A nanobody against adenosylmethionine decarboxylase, swap by swap

The surface this nanobody covers on adenosylmethionine decarboxylase, from the Bacteroidota/Chlorobiota group, consists mainly of an acidic helix, the loop leading into it, and neighbouring strands that expose aromatic and aliphatic side chains. All the structures here are predicted, and every verdict on binding is computed from them rather than measured.

Target sequence: MMNKYSLIFEMCHCKKHNLYDNQLVEKLFTDMLKSSGFTVITTMKHDFEPQGLTFVAILSESHALVHSYPEENRLSIDIYTCSDPDKLENFIELATHEFEPEKYFFKVLDRNRLVDE

Starting nanobody: QVQLVESGGGSVQAGGSLRLSCAASGQTSSVKAYGWFRQAPGKEREGVAALRVLLELTYYADSVKGRFTVSLDNAKNTVYLQMNSLKPEDTALYYCAATLKIIRNVLKVGDMSYWGQGTQVTVSA

Here is the predicted structure of the unmutated complex.
Amino acid sequence: MMNKYSLIFEMCHCKKHNLYDNQLVEKLFTDMLKSSGFTVITTMKHDFEPQGLTFVAILSESHALVHSYPEENRLSIDIYTCSDPDKLENFIELATHEFEPEKYFFKVLDRNRLVDE
Amino acid sequence: QVQLVESGGGSVQAGGSLRLSCAASGQTSSVKAYGWFRQAPGKEREGVAALRVLLELTYYADSVKGRFTVSLDNAKNTVYLQMNSLKPEDTALYYCAATLKIIRNVLKVGDMSYWGQGTQVTVSA
Repeated sequence: MMNKYSLIFEMCHCKKHNLYDNQLVEKLFTDMLKSSGFTVITTMKHDFEPQGLTFVAILSESHALVHSYPEENRLSIDIYTCSDPDKLENFIELATHEFEPEKYFFKVLDRNRLVDE
Repeated sequence: QVQLVESGGGSVQAGGSLRLSCAASGQTSSVKAYGWFRQAPGKEREGVAALRVLLELTYYADSVKGRFTVSLDNAKNTVYLQMNSLKPEDTALYYCAATLKIIRNVLKVGDMSYWGQGTQVTVSA
């Protein structure tokens, strides 16, 4: 049975990094994906006015995306992967260390179990 | 350092149920995964059931899927293995194990760092 995991991940009131800098957010997000064990194939983005970013990475294992809300110091992240779930745990640890959110929430869904249940 | 103490083993007839407990102490806030492993006489130790603490994901060997359930009471630092519909083939010494590392395969014996002493489960026909 192939793995199918979805991560929903919110980091709120991040204490590090200028989230108004979309290029910085793109770089950090991409670097964290790679350091977590994901292979990034290609990326797409949209810069919002007056601020904010939607950045999407196509992974060899599926996809990841981030929405930035700089006015709230907030990042909303979705990762879908067919890879091993340790990469998701690595990503959560790297991201919380990198951005130092005052609080964060996540949920990991095993999509195979949702169908079988 | 993590210390693990199993309990709840015993003898039961086929079709019966047992619940194993594993009390963890020490650096339990650093544990990334807990696992249940078993070793039957003349066999190598094998993974039975495991969970990832942070992600709350559970894993089972094919031979026990649908019959065994692993769970964690994080407040009590106690891992449980509920074993239902037991078969003579489930007879083994059952071990609790833990790791402080994020590992790819939580059912792999060689990746676990801390082990309990084991508790015997005997299932008679």

Numbering runs sequentially along each chain and follows no antibody scheme. In the starting model, the binder's CDR2 lays Leu54, Leu55 and Leu57 across a patch formed by the target's Tyr5, Pro85, Glu89, Phe106 and Val108. From the same loop, Arg52 rests against target Pro85 and Asp86, and Thr58 hydrogen-bonds to target Arg113. Lys32 of CDR1 pairs with target Glu93. In CDR3, Ile102 lies along the acidic helix and Arg104 reaches target Asp84.

1. The Arg104 to Ala variant is predicted to bind the target better. In CDR3, the arginine leans on target Asp84 and forms a salt bridge with it, whereas the alanine only grazes Asp84 and Asp86. The contacts alone do not explain a gain from losing a salt bridge. Possibly the long side chain costs more to fit and hold in place here than the charge pair repays. The variant with Ala104 becomes the incumbent, the design on which the next swaps are made.

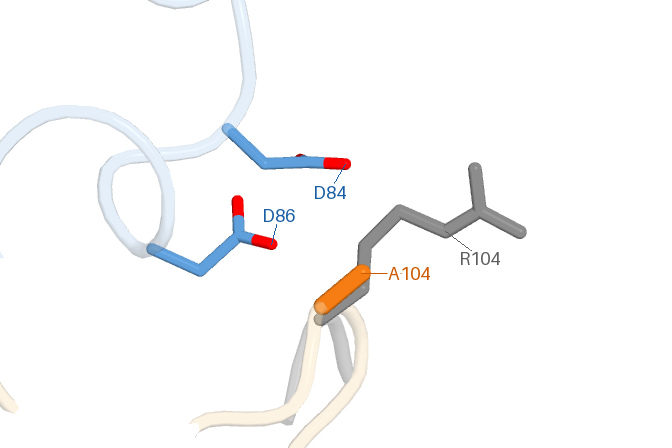
Binder Arg104 to Ala beside target Asp84 and Asp86, with the old side chain in gray, the new one in orange and the target's residues in blue. Throughout, dashed lines are the polar contacts of just the one model drawn; the text counts only contacts that most of the models share.

2. When it comes to Leu54 to Met together with Asn105 to Lys, predicted binding gets far better. Leu54 in CDR2 touches target Glu89 and Phe106; the longer, more flexible methionine keeps both and extends to Ile92 and Glu93. In CDR3, Asn105 has no lasting partner, but the lysine settles against target Asp84 and gives it a salt bridge again. Elsewhere, binder Arg52 trades its contact with target Asp86 for a salt bridge to Glu89, and binder Leu55 picks up target Val108. Fuller packing and better charge pairing plausibly both contribute, though this variant cannot separate them. Both swaps are carried forward.

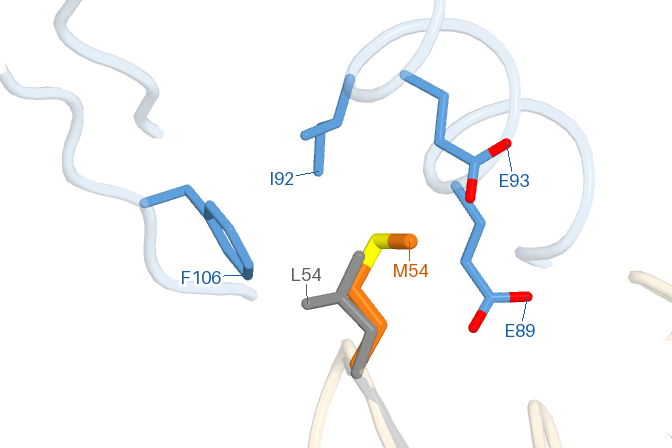
Binder Leu54 to Met with target Glu89, Ile92, Glu93 and Phe106.

3. Next come Lys32 to Asn, Met54 to His and Ile102 to Lys: by prediction, probably far looser than the incumbent. The variant cannot be placed reliably on the target, so we can only reason from what is removed. That means the salt bridge from Lys32 to target Glu93, the methionine's fit against target Ile92 and Phe106, and the isoleucine's contact with target Asp86, Glu89, Asn90 and Glu93. A lysine might look attractive beside so many acids, but it does not rescue this combination. The incumbent stays.

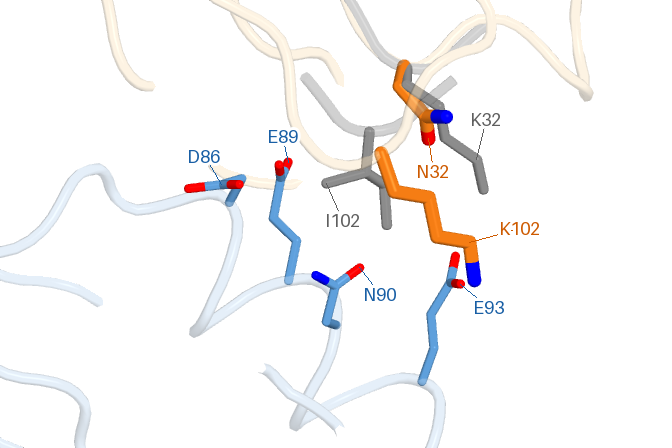
Binder Ile102 to Lys and Lys32 to Asn, laid onto the earlier design's pose, with target Asp86, Glu89, Asn90 and Glu93.

4. If Met54 to Asp and Ile102 to Tyr are made, binding is expected to be far poorer. Again no trustworthy complex emerges. In the incumbent's geometry, the aspartate would put a negative charge beside target Glu89 and Glu93 while withdrawing nonpolar cover from Ile92 and Phe106. The tyrosine would have to fit a large ring where a compact side chain meets the helix. Either could be responsible, and neither is kept.

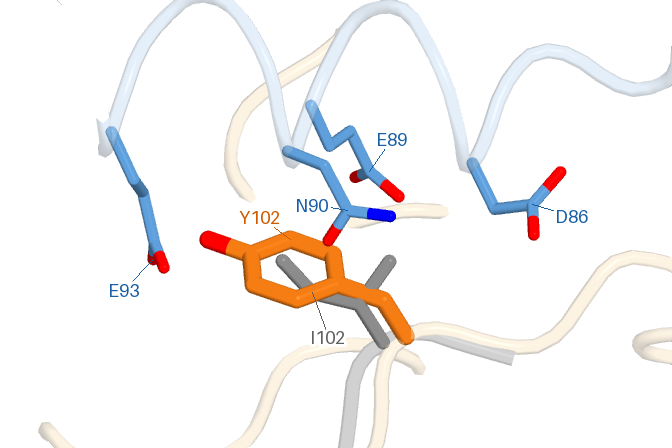
Binder Ile102 to Tyr, superposed on the earlier design's pose, with target Asp86, Glu89, Asn90 and Glu93.

5. The Leu100 to Ile variant is modelled as binding the target far worse. This CDR3 position has no persistent contact with the target in either form, so the contacts offer no explanation. Isoleucine branches closer to the backbone than leucine does, and one possibility is that it disturbs the loop that presents binder Ile102 and Lys105. Leu100 is retained.

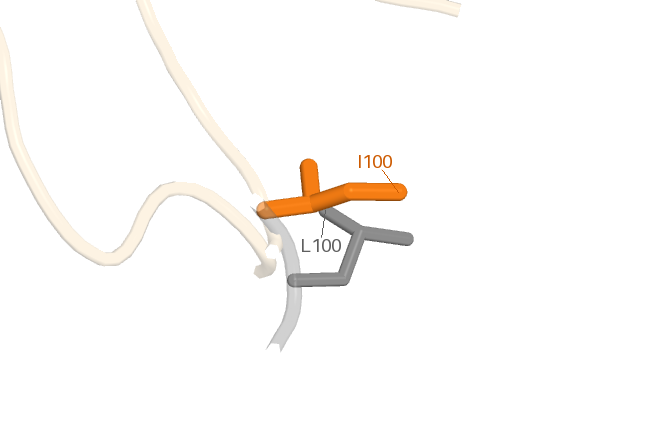
Binder Leu100 to Ile, with no target residue close enough to be drawn.

6. With Met54 to Leu, Leu57 to Ile and Ile102 to Thr, computed binding gets far worse. Leucine at 54 still meets target Glu89 and Phe106 but falls short of Ile92 and Glu93. Isoleucine at 57 keeps the same target partners, Tyr5, Pro85 and Val108. The smaller, more polar threonine at 102 holds only Asp86, letting go of Glu89, Asn90 and Glu93, and binder Lys105 also loses its close packing against target Asp84. Thinner coverage of the helix from both loops is a reasonable explanation, although no single swap can be blamed. The incumbent is unchanged.

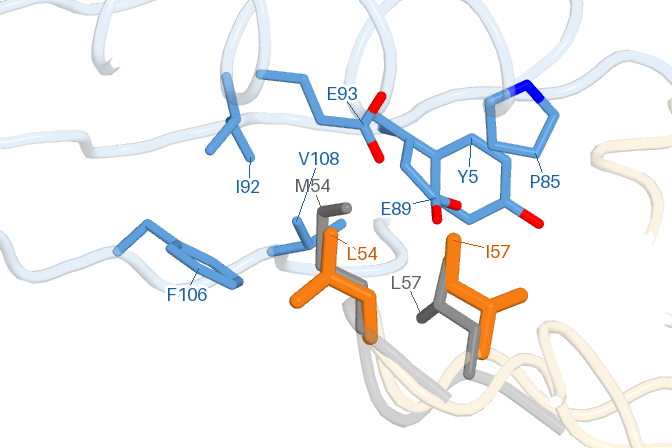
Binder Leu57 to Ile and Met54 to Leu with target Tyr5, Pro85, Glu89, Ile92, Glu93, Phe106 and Val108.

7. Take Ser113 to Gly in the binder: its predicted binding is probably indistinguishable from the incumbent's. Neither residue at this CDR3 position makes a steady contact with the target. Losing the hydroxyl and freeing the backbone appear to matter little, and the serine stays.

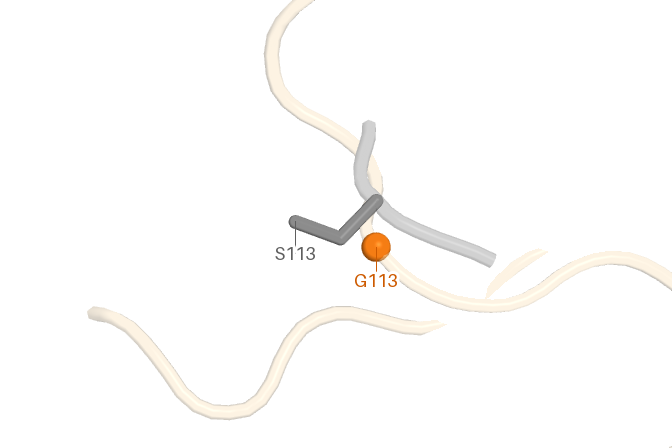
Binder Ser113 to Gly, with no target residue near enough to show.

8. If the binder takes Arg52 to Tyr, Leu57 to Phe and Ile103 to Gly, it is predicted to bind the target far less strongly. The modelling yields no dependable arrangement, so the new contacts are unknown. Tyrosine cannot replace the salt bridge from Arg52 to target Glu89, and phenylalanine may be too bulky for the leucine's place among target Tyr5, Pro85 and Val108. Ile103 only brushes target Asp86, but a glycine there could loosen CDR3 right beside Ile102. These possibilities remain entangled, and all three swaps are dropped.

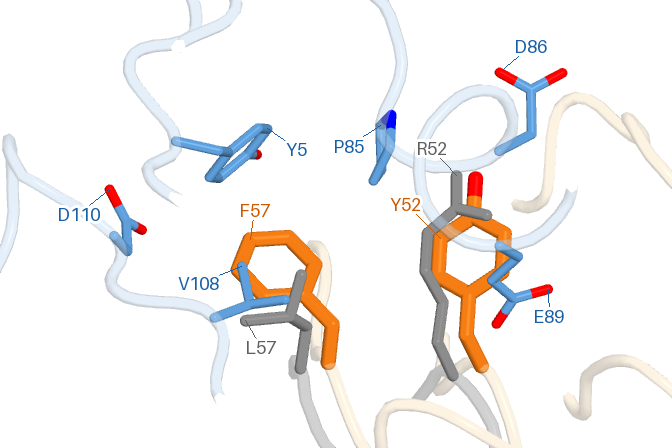
Binder Leu57 to Phe and Arg52 to Tyr with target Tyr5, Pro85, Asp86, Glu89, Val108 and Asp110.

9. The Glu56 to Gly variant is computed to bind the target about as well as the incumbent. Although it lies between Leu55 and Leu57 in CDR2, the glutamate has no stable hold on the target, and neither does the glycine. Removing a negative charge near an acidic surface might seem helpful, but no benefit shows at this position. Glu56 remains.

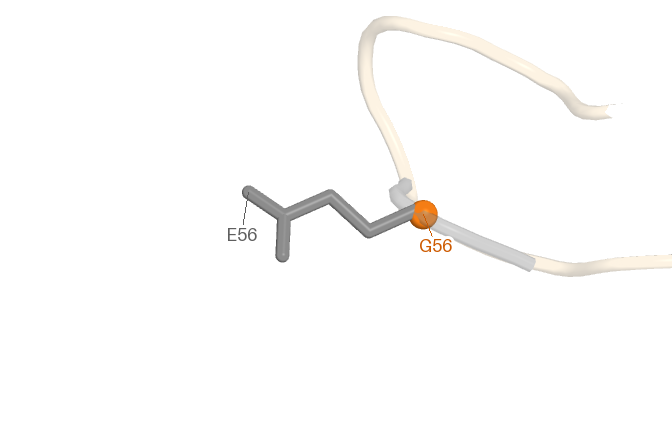
Binder Glu56 to Gly, with no target residue within drawing distance.

10. As for Met54 to Leu with Ala104 to Ser, predicted binding gets far worse. Serine skims target Asp84 and Asp86 just as alanine does. The visible changes are in CDR2: leucine gives up target Ile92 and Glu93, while binder Arg52 loses its salt bridge to target Glu89 and returns to Asp86. This points toward position 54, though the serine's share is not isolated. It also shows that keeping Lys105 is not enough to hold the incumbent's predicted binding in this setting. Neither swap is adopted.

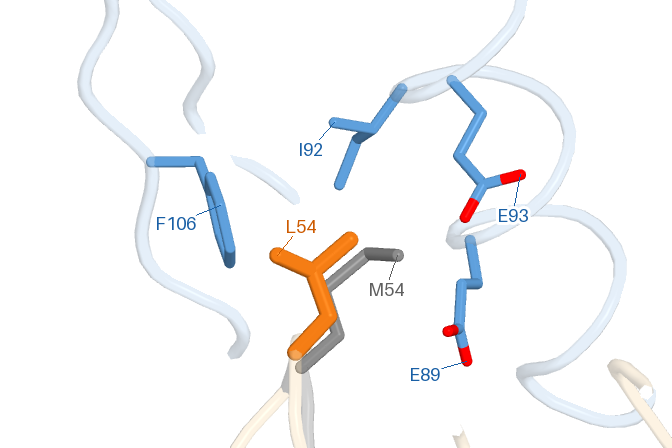
Binder Met54 to Leu with target Glu89, Ile92, Glu93 and Phe106.

11. If Met54 to Leu and Ala104 to Ser are made along with Met112 to Leu, binding is expected to be poorer than the incumbent's. The contacts repeat those of the previous variant, with the shorter reach at 54 and the lost bridge between binder Arg52 and target Glu89. Position 112 in CDR3 has no regular target partner as either residue. The drop is less severe this time, which the contacts do not explain. The incumbent stands.

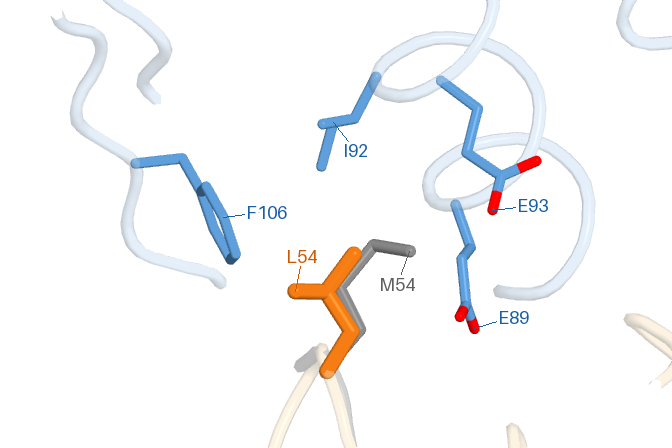
Binder Met54 to Leu beside target Glu89, Ile92, Glu93 and Phe106.

12. Consider Thr58 to Asp, Ile103 to Gln and Lys105 to Arg: in the prediction, probably far looser than the incumbent. No convincing bound position is found. In the incumbent, Thr58 hydrogen-bonds to target Arg113, partly through backbone, Ile103 lightly touches target Asp86, and Lys105 pairs with target Asp84. On paper, an aspartate facing Arg113 and an arginine facing Asp84 both match in charge. Such pairs also depend on length and direction, which may be the difficulty, but the glutamine could contribute too. None of these swaps is kept.

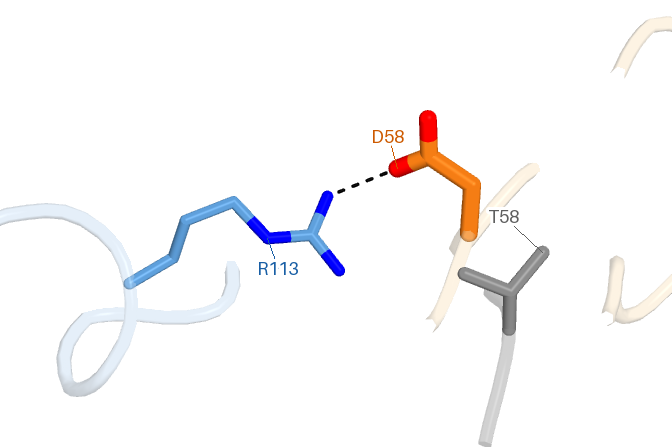
Binder Thr58 to Asp with target Arg113.

13. If the binder carries Met54 to His alone, it is predicted to bind the target far less strongly. With this single swap, the model no longer settles on a reliable complex. The methionine lies against target Glu89, Ile92, Glu93 and Phe106, and a rigid, polar imidazole presumably cannot follow that surface as a flexible, nonpolar chain can. This swap would suffice to account for variant 3, so that result says little about its other two swaps. Met54 stays.

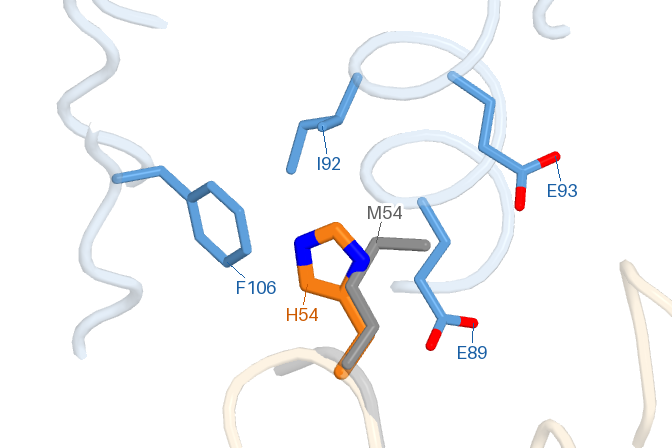
Binder Met54 to His, laid onto the earlier design's pose, with target Glu89, Ile92, Glu93 and Phe106.

14. The variant with Ser30 to Arg, Ala33 to Val and Tyr59 to Leu is predicted to bind the target better. The two CDR1 positions make no sustained target contact before or after. In CDR2, Tyr59 grazes target Tyr5 and Pro85, while the leucine has an equally faint contact with target Arg113. Such marginal changes do not explain the gain. Added positive charge may suit the acidic surface, or the loops may be better supported, but both ideas are conjecture. All three swaps enter the incumbent.

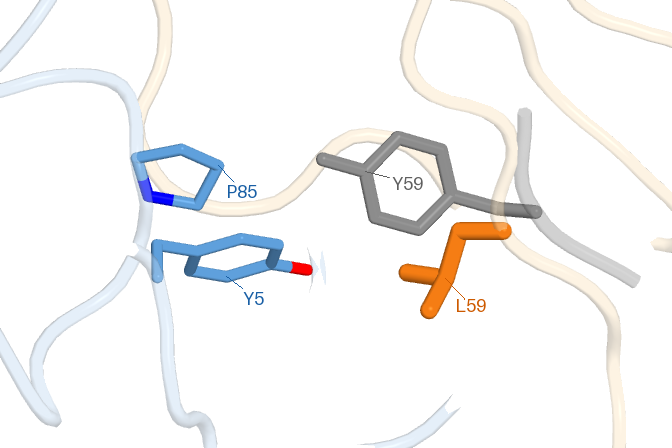
Binder Tyr59 to Leu with target Tyr5 and Pro85.

15. When Ser113 to Gly is tried on this new incumbent, computed binding stays about where it was. As before, neither serine nor glycine at this binder position engages the target in any steady way. The swap therefore looks neutral in both backgrounds, and the serine is kept.

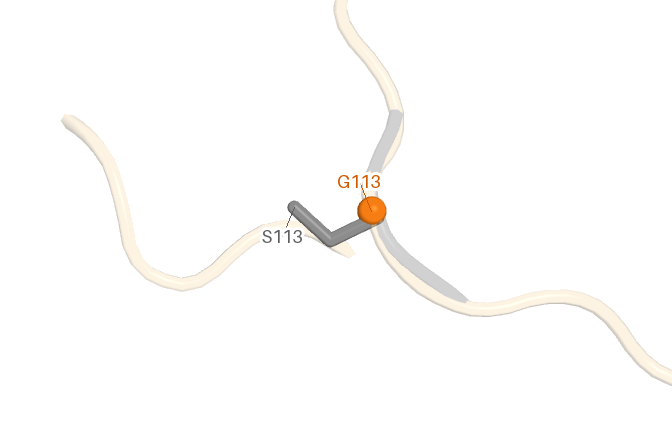
Binder Ser113 to Gly, with no target residue close enough to appear.

The best design overall is variant 14, predicted to bind far better than the start and with a confidently modelled interface. It carries Ser30 to Arg, Ala33 to Val, Leu54 to Met, Tyr59 to Leu, Arg104 to Ala and Asn105 to Lys.

Final nanobody: QVQLVESGGGSVQAGGSLRLSCAASGQTSRVKVYGWFRQAPGKEREGVAALRVMLELTLYADSVKGRFTVSLDNAKNTVYLQMNSLKPEDTALYYCAATLKIIAKVLKVGDMSYWGQGTQVTVSA

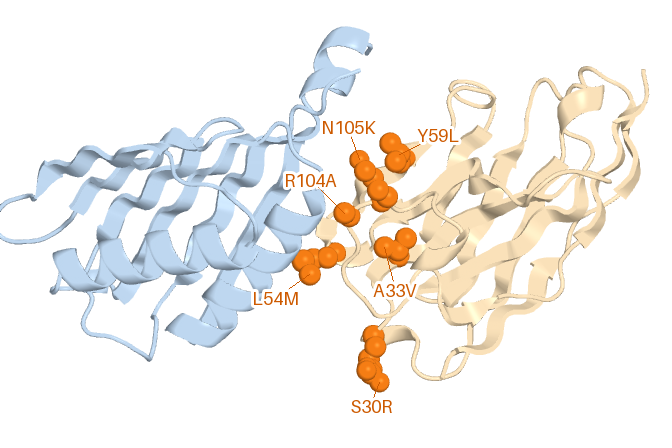
The whole final complex, with the target in pale blue, the binder in pale orange and the side chains that differ from the start as orange spheres.

The predictions favor a nonpolar centre with positive charges placed around it. In the binder's CDR2, position 54 does best with methionine, long and flexible enough to span target Glu89, Ile92, Glu93 and Phe106. Binder Leu55 and Leu57 cover the adjoining patch around target Pro85 and Val108, and Thr58 supplies hydrogen bonding to target Arg113. From CDR3, Ile102 lays an aliphatic side chain along the helix. Around these, binder Lys32, Arg52 and Lys105 pair with target Glu93, Glu89 and Asp84 respectively. Placement of charge seems to matter, since alanine is favored over arginine at binder position 104. Arg30, Val33 and Leu59 are favored as a set.

The clearest things to avoid in the binder are histidine at 54 and isoleucine at 100, each very costly by itself in the predictions, the latter without any steady target contact. Swaps to leucine or aspartate at 54, and to lysine, tyrosine or threonine at 102, also fare badly, though only ever tested alongside others. The same caution applies to the replacements tried at 32, 52, 57, 58 and 103, and to arginine at 105. Glycine at binder position 56 or 113 is tolerated but brings no predicted gain.